# Mutating a minibinder against a TY-Chap domain protein

A proline lay at the heart of this site, in a loop flanked by exposed hydrophobic side chains and, farther out, acidic ones. The target was a TY-Chap central domain-containing protein from Actinomycetes, and the binder was an 85-residue minibinder. Nothing here was measured: the structures and the effects on binding were all computed.

Target sequence: MTMTEQEMAAGVEEIHAAWKAFERKLLTLVEAMAHPQDRLVLEVGEQVEVPMVAFRMQSGALCATVGDDEYTENHAIGREPLVHRAIMVLRNIVGVPHPQLLTHRADGPVAQMSPVLGLAWTGGLRTAPDVYAETDREALVDIVEDALNGVYDVGRDEDDDLYLEHLGQRVWVQVLPDAPATVISTRVAHGARSRRQAAVEVGILNRSNPWIWWQVIGRDIVQTATVETMPFAPHHLMTTMAVFLDAMTTRDDLALRVGGEVA

Starting binder sequence: MDIFEKLDEIEKKYPKDSEEFKKAYLEAIFENQREQGNKLYKKYFEAKGKGKEGIKALRKAVRKTAKLNLKLYKRYKKFLKIFAQ

Structure prediction before any mutation:
């Protein structure tokens, strides 16, 4: 079917918005790079011998390789100029029409956070392939906490439930005592005026997301994700957390539609 | 005539420190990038909603274009310093 000029203009606007959002996600990831083994490669599909865009750590500074050129962060300015340059090269020199066409490889601890990009994984070497067959809850909580602390500022309460702050609210990470699972949860709306409308909206959300589950509890709407922990693979948690935190950005619209308030 | 042949002719025709060279060289590159970008946008919109098969084919097209674009970039980046003077 041939697109109209109106449909083409709207599609181009969607593309510009997608690149803007992607630049913010890329900056979030790149700013977390610190370990000498951290590396991130952006590609289009299958692996290539000479990647178009790569980030790595060298002597405590971020380096970006773009084509044959190499750039090192200026500590006085930070990493945003390198990220912006990478985006401009991908868009304007490489010619990638939409960021969803990108795939990524990542190495080192930053690889656990790389799912924040929303890009397909095409491989890489993790710093120590981390899979834990831990059955003791206290030990598993320590391992989960360590994985999360690589990226987030994680707290622990008196019941050994973990939490972090996102968009100004707590997100709980609970290692279950009686099941091989860890549950990520947060209240995305409360004080819903219409429980019937809340059930409708939750139904819509649940149909559209395979990893996240929404539930009406009283007049609250709770967002939940579950990660299997036997064995525990940190990157499964970090992938799920990235999807989970991204999904929280819809809470204002959800609260409005049910006549409630964000938590 | 491909973009590399066009650039060859421009390099022969004008002094490299001239405004005529700068204008002709940049216009040839800009027009080529505009045409390639429009082709990929059109392919993207045509592939949208066709699932994994459409995305795979589009990625392949982007990779082919990227190889040429990077070769072109390597060629003209040496003149960017001259053009900035």
């Amino acid at each position: 079917m041939t697109m109209t000029e109106q449909e083409m203009a709207a599609g181009v606007e969607e593309i510009h918005a997608a690149w803007k959002a992607f630049e913010r996600k890329l900056l979030t990831l790149v700013e977390a790079m610190a370990h000498p083994q951290d590396r991130l490669v952006l590609e289009v599909g299958e692996q290539v011998e000479v990647p178009m865009v790569a980030f790595r750590m060298q002597s405590g500074a971020l380096c970006a390789t773009v084509g044959d050129d190499e750039y090192t962060e200026n500590h006085a300015i930070g990493r945003e100029p390198l990220v912006h340059r990478a985006i401009m090269v991908l868009r304007n020199i490489v010619g990638v029409p939409h960021p969803q066409l990108l795939t990524h490889r990542a190495d080192g601890p930053v690889a656990q956070m790389s799912p924040v990009l929303g890009l397909a994984w095409t491989g890489g070497l993790r710093t120590a392939p981390d899979v834990y067959a831990e059955t003791d809850r206290e030990a598993l909580v320590d391992i989960v906490e360590d994985a999360l602390n690589g990226v987030y500022d994680v707290g622990r309460d008196e019941d050994d439930d973990l939490y972090l702050e996102h968009l100004g609210q707590r997100v709980w990470v609970q290692v279950l005592p009686d099941a091989p699972a860890t549950v990520i949860s947060t209240r995305v709306a409360h004080g819903a005026r219409s429980r019937r409308q809340a059930a409708v909206e939750v139904g819509i959300l649940n149909r559209s997301n395979p990893w996240i589950w929404w539930q009406v509890i009283g007049r609250d709407i709770v967002q939940t994700a579950t990660v299997e922990t036997m064995p525990f693979a940190p990157h499964h948690l970090m992938t799920t957390m990235a999807v989970f935190l991204d999904a929280m950005t819809t809470r204002d619209d959800l609260a409005l539609r049910v006549g409630g308030e964000v938590a | 005539m491909d973009i590399f042949e066009k650039l060859d002719e421009i390099e022969k025709k004008y002094p490299k420190d001239s405004e005529e060279f700068k204008k002709a060289y940049l216009e040839a590159i800009f027009e080529n990038q505009r045409e390639q970008g429009n082709k990929l946008y059109k392919k993207y919109f045509e592939a949208k909603g066709k699932g994994k098969e459409g995305i795979k084919a589009l990625r392949k097209a982007v990779r082919k274009t990227a190889k040429l674009n990077l070769k072109l970039y390597k060629r003209y980046k040496k003149f960017l310093k001259i053009f900035a003077q």

That proline, the target's Pro97, was approached by two binder helices. From helix 2, Tyr41 and Tyr44 rested against the target's Pro97 and Ile15, while Phe45 covered the target's N-terminal region. From helix 3, Leu58, Arg59, Val62 and Arg63 met a surface formed by the target's Val44, Val96, Pro97 and Leu101. Farther along, the binder's Asn69 hydrogen-bonded to target backbone, and its Lys74 and Lys77 paired with the target's Asp68 and Asp69.

All mutations were in the binder. Each mutant was made from, and compared with, the baseline, meaning the best design up to that point.

## F45L/L58K/V62L

F45L/L58K/V62L was predicted to bind much more weakly than the starting design and was dropped. The binder's Phe45 had covered the target's Met3, Met8, Gly11 and Ile15, its Leu58 had met Leu101, and its Val62 had nestled against Val44, Val96 and Pro97. The mutant could not be placed reliably. Shrinking one hydrophobic side chain, charging another and enlarging a third could each have spoiled the fit.

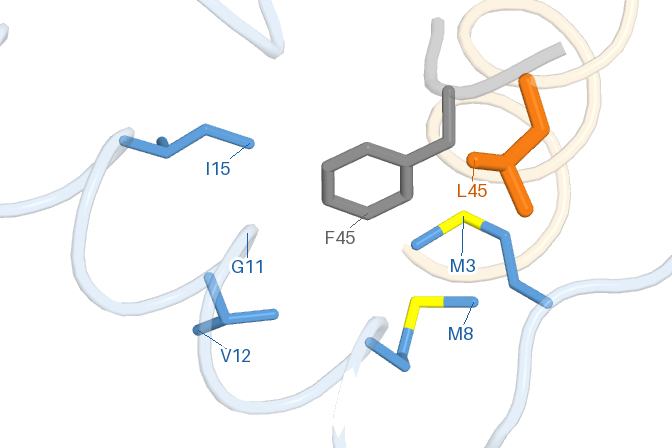
F45L overlaid on the baseline pose near target Met3, Met8, Gly11 and Ile15, with the old side chain gray, the new one orange and target residues blue. The close-ups each come from a single predicted structure, whose polar contacts are dashed; the text follows the consensus of the predictions, so the two can differ.

## Q36L/R59K

Predicted affinity was far lower for Q36L/R59K, and the baseline stood. The binder's Gln36 had made no lasting contact, whereas Arg59 had lain against the target's Val44 and Leu101 and hydrogen-bonded to the backbone of Gln100 and Leu101. No dependable pose emerged. Lysine keeps the charge but lacks arginine's broad array of hydrogen-bond donors, making R59K the likelier, though unproven, cause.

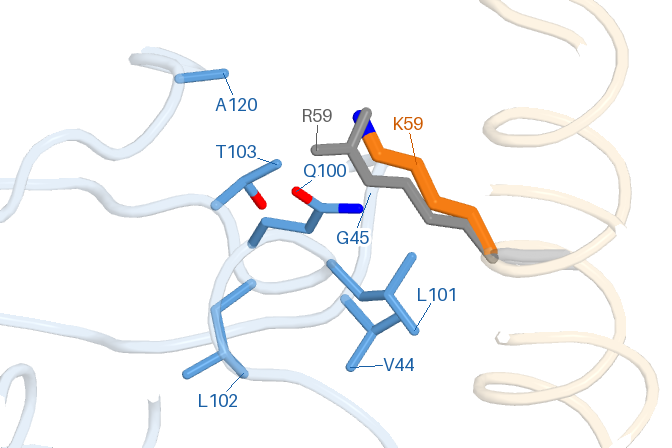
R59K overlaid on the baseline pose near target Val44, Gln100 and Leu101.

## F45I/K77R

F45I/K77R was predicted to bind far more weakly and was set aside. Its position on the target was uncertain. Arginine could in principle have kept the salt bridge from binder Lys77 to target Asp69, so suspicion fell on isoleucine, which offers less flat surface than phenylalanine to lay over the target's Gly11.

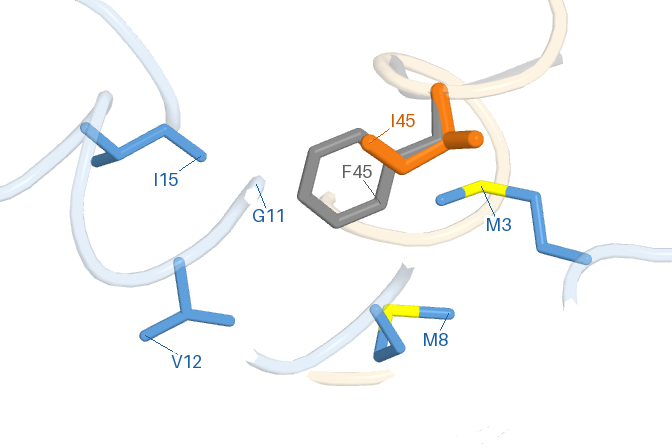
F45I overlaid on the baseline pose near target Met3, Met8, Gly11 and Ile15.

## D17N/Q33K/E35K

D17N/Q33K/E35K was predicted to bind more tightly and became the baseline. Binder positions 17 and 35 had no persistent contact before or after, and Lys33, like the glutamine, only grazed the target's Asn92 and Ile93. Elsewhere, the binder's Tyr41 now reached target Val12, and its Tyr44 touched and hydrogen-bonded to target Gln100. The mutated residues' own contacts did not explain the gain, although a more positive binder may have suited this acidic target.

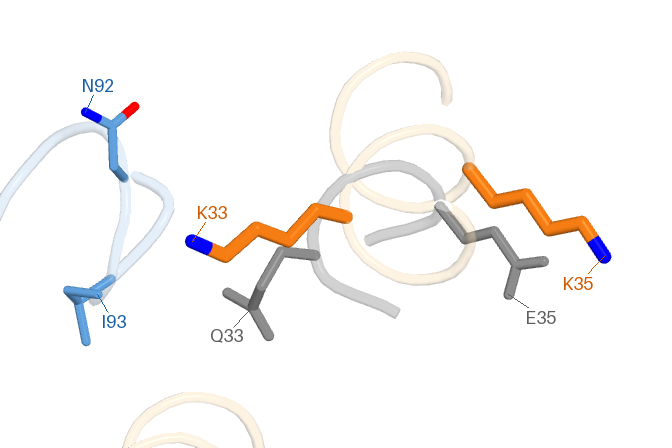
Q33K and E35K, shown with target Asn92 and Ile93.

## Y44F/I55D/R63E

With Y44F/I55D/R63E, predicted affinity fell far below the new baseline, which was kept. The binder's Tyr44 had hydrogen-bonded to the target's His98 and Gln100, Ile55 had skimmed Gln100, and Arg63 had bonded to the backbone of Val44. No trustworthy complex was obtained. Removing the tyrosine hydroxyl and adding two acids against an acidic target were both plausible liabilities.

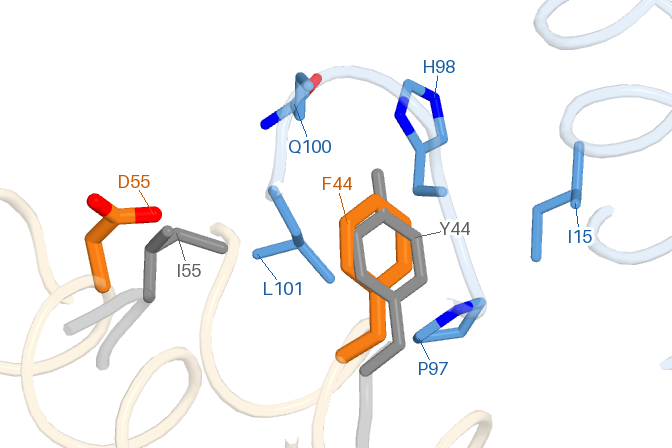
Y44F and I55D with target Ile15, Pro97, His98, Gln100 and Leu101.

## K42R/L58N/R59M

K42R/L58N/R59M was predicted to bind much more weakly and was discarded. The binder's Arg42 lost the lysine's contact with target Met8, while Asn58 still met target Leu101, now with a polar group. Met59 lay against the target's Val44, Gly45 and Leu101 but gave up Thr103 and the backbone hydrogen bonds. This suggested that hydrophobic contact alone could not replace the arginine.

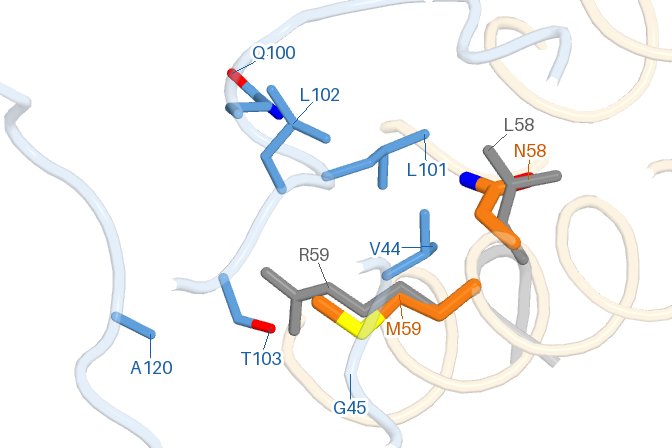
R59M and L58N near target Val44, Gly45, Leu101 and Thr103.

## R59S/N69W/L70N

Predicted affinity dropped steeply with R59S/N69W/L70N, leaving the baseline unchanged. The binder's Asn69 had hydrogen-bonded to the backbone of the target's Ile93 and Val94, and Leu70 had brushed Ile93. The mutant found no convincing placement. Serine was probably too short to stand in for Arg59, and tryptophan too bulky for the asparagine's niche.

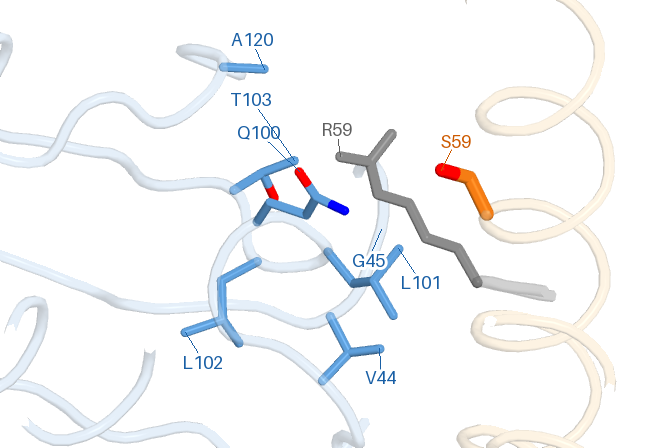
R59S with target Val44, Gln100, Leu101 and Thr103.

## K33P/Y41F/F45Y

K33P/Y41F/F45Y was predicted to bind far more weakly and was not kept. The binder's Phe41 gained the target's Met8 and Gly11 but left Pro97, while Tyr45 kept Met3 and Gly11 but lost Met8 and Ile15. Binder Asn69 also lost its bond to target Val94. Moving a hydroxyl from one ring to the other may have disturbed their fit, and Pro33, now out of contact, may have distorted helix 2.

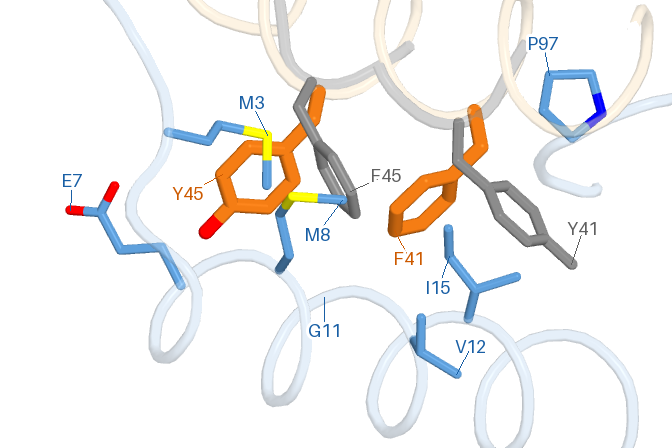
Y41F and F45Y with target Met3, Met8, Gly11, Val12, Ile15 and Pro97.

## K33L/K74Y

For K33L/K74Y, predicted affinity was much lower, so the baseline remained. The binder's Leu33 only grazed target Ile93, and Tyr74 touched target Asp68 without the former salt bridge. Binder Tyr44 also lost target Gln100, and binder Val62 lost target Pro97. Removing two positive charges may have loosened the interface well beyond the mutated positions.

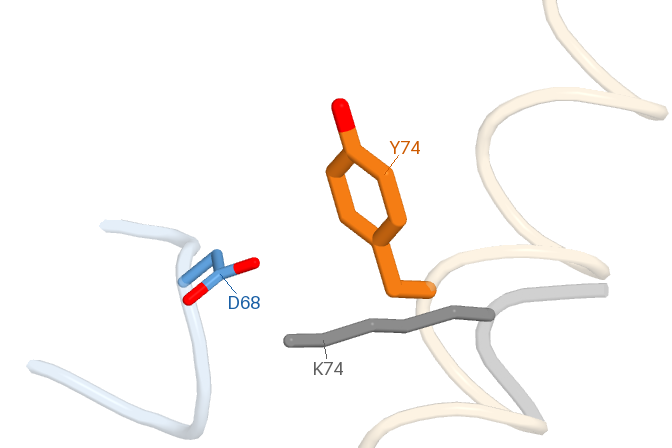
K74Y beside target Asp68.

## I55L/R63E

I55L/R63E was predicted to bind much more weakly and was abandoned. The binder's Leu55 stayed marginal, but Glu63 exchanged the target's Val44, backbone bond included, for Val48. Binder Tyr44 lost its close fit to target Pro97 and Gln100, and binder Arg59 left target Val44. New contacts from binder Lys33 to target Asn92 and binder Tyr73 to target Asp69 did not compensate. Glutamate cannot donate arginine's hydrogen bond and may have been repelled by target Glu46.

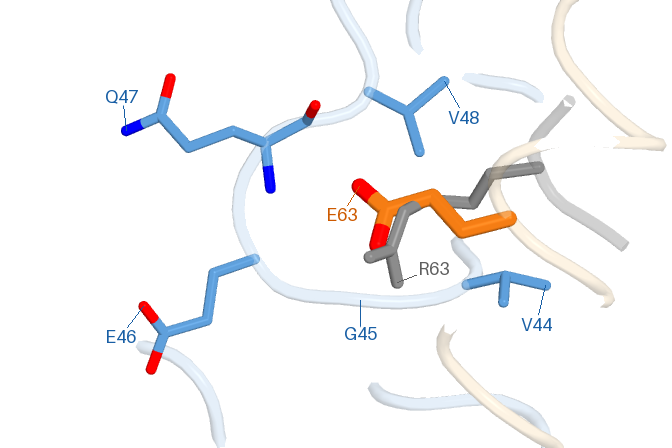
R63E near target Val44, Glu46 and Val48.

## K33E/Y44V/R63L

Predicted affinity was far lower for K33E/Y44V/R63L, which was also dropped. Its binding mode was unresolved. Valine lacked the ring and hydroxyl with which binder Tyr44 had engaged the target's Ile15, Pro97, His98 and Gln100. Leu63 had no side-chain donor and Glu33 reversed a charge, so any of the three could have contributed.

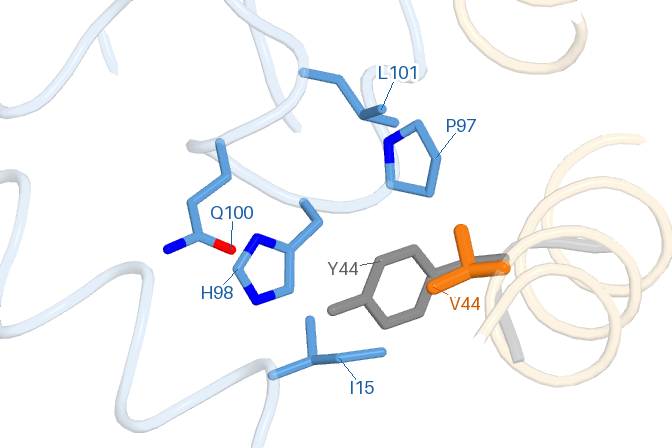
Y44V with target Ile15, Pro97, His98 and Gln100.

## Y41E/R63K

Y41E/R63K was predicted to bind far more weakly, and the baseline held. The binder's Glu41 retained target Ile15 but lost Val12 and Pro97, leaving a charge against a hydrophobic surface. Lys63 moved from target Val44 to Gln47 and lacked the backbone bond, hinting that positive charge alone was insufficient there.

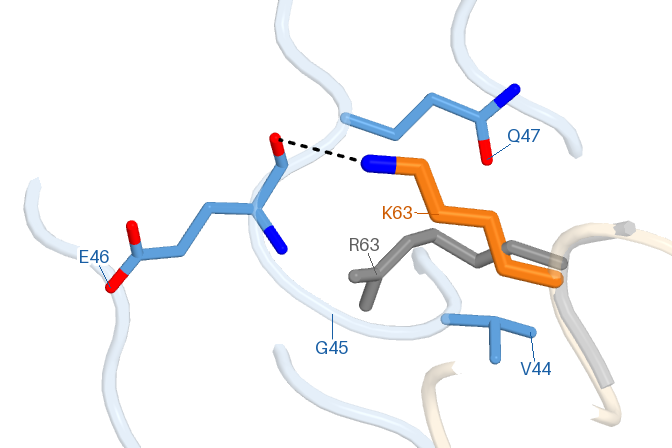
R63K near target Val44, Glu46 and Gln47.

## K48Q/Y73F

K48Q/Y73F was predicted to bind more weakly and was not carried forward. The binder's Lys48 had lightly touched target Glu14, whereas Gln48 brushed Gln100 instead. Phe73 rested on target Ile93 as the tyrosine had. Binder Lys33 drew closer to target Asn92, but binder Asn69 lost its bond to target Val94. That loss, or the missing charge near Glu14, may have accounted for the decline.

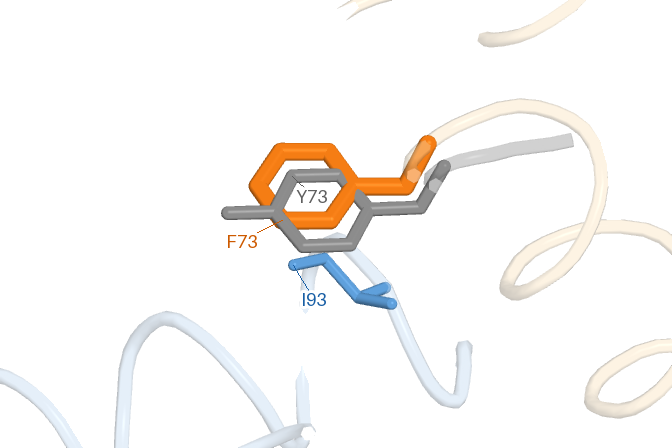
Y73F beside target Ile93.

## F45S/I55L/R59L

F45S/I55L/R59L had much lower predicted affinity and was discarded. It could not be positioned with any certainty. Serine removed the binder's ring over the target's Met8 and Ile15, and Leu59 could not bond to the backbone of target Gln100 and Leu101. Either seemed a likelier cause than the conservative I55L.

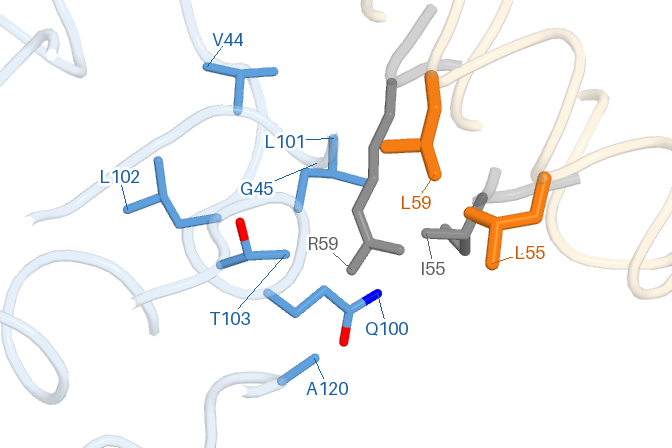
R59L and I55L with target Val44, Gln100, Leu101 and Thr103.

## D2N/N32F

D2N/N32F was predicted to bind more tightly and became the baseline, on top of D17N/Q33K/E35K. Neither binder position held a lasting contact before or after, so the contacts offered no explanation. Removing another acid, or altering the binder's own packing, might have helped.

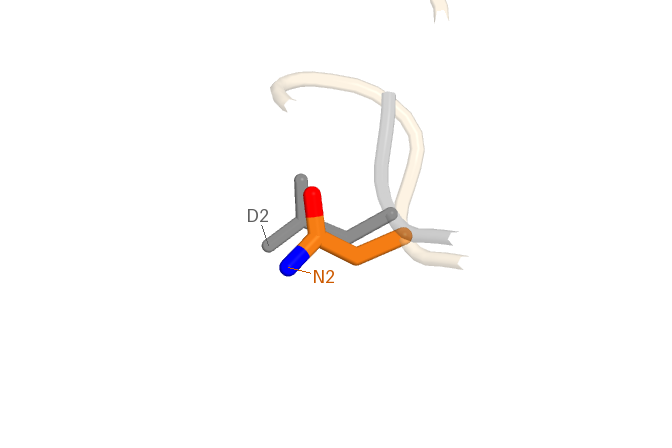
D2N, with no target residue close enough to be drawn.

## E46F/R63N/K74N

Predicted affinity was lower for E46F/R63N/K74N, and the baseline was retained. The binder's Arg63 had by now added a salt bridge with target Glu46 to its hold on Val44, whereas Asn63 merely skimmed Val44 and Val50. Binder Phe46 settled against target Met1, and position 74 stayed marginal at target Asp68. Binder Lys42 and Ile55 lost target Met8 and Leu101, respectively. The new aromatic contact apparently failed to offset these losses.

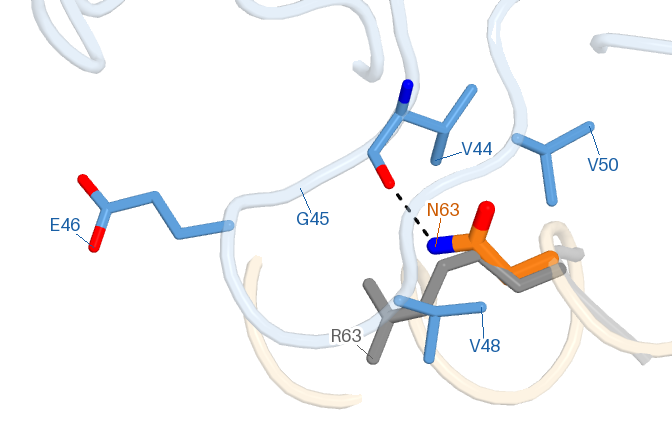
R63N near target Val44, Glu46 and Val50.

## R59F/L70P

R59F/L70P was predicted to bind much more weakly and was dropped. No reliable pose was found. Phenylalanine could not supply binder Arg59's hydrogen bonds to the target backbone. Binder Leu70 had only brushed target Ile93, but a proline there could have bent helix 3 right beside Asn69.

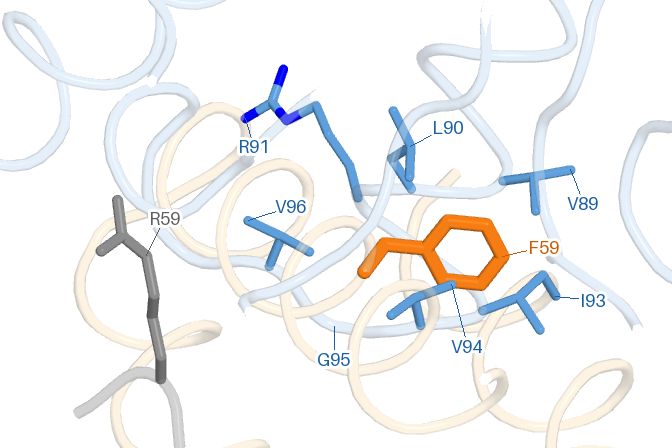
R59F overlaid on the baseline pose, drawn with target residues including Ile93, Val94, Gly95 and Val96.

## The final design and what the target wanted

The best design was D2N/D17N/N32F/Q33K/E35K, which was predicted to bind far more tightly than the start, with a confidently modelled interface.

Final binder sequence: MNIFEKLDEIEKKYPKNSEEFKKAYLEAIFEFKRKQGNKLYKKYFEAKGKGKEGIKALRKAVRKTAKLNLKLYKRYKKFLKIFAQ

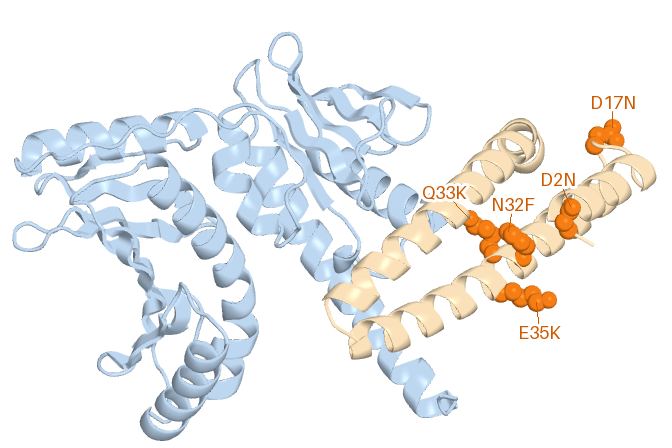
The final complex, with the target pale blue, the binder pale orange and side chains that differ from the start as orange spheres.

Of the new residues, only Lys33 held the target directly, through a hydrogen bond to the backbone of Asn92. Because mutations always came in groups, the preferences for individual positions remained inferences.

On binder helix 2, the predictions favored keeping Tyr41, Tyr44 and Phe45 as an aromatic cover over the target's Met8, Ile15 and Pro97, with Tyr44 also hydrogen-bonding to His98 and Gln100. On helix 3, they favored hydrophobic Leu58 and Val62 against the target's Leu101 and Pro97, and Asn69 as a compact partner for the backbone of Ile93 and Val94. The binder's Arg59 and Arg63 combined long side chains with hydrogen bonds to target backbone, and every mutant replacing either, even with lysine, had lower predicted affinity.

Around the edge, the predictions favored positive charge, with binder Lys48 facing target Glu14, Lys74 and Lys77 near target Asp68 and Asp69, and fewer acids away from the interface. They argued against shrinking the aromatics, placing charges on the hydrophobic surface, adding acids, or putting proline in either binding helix.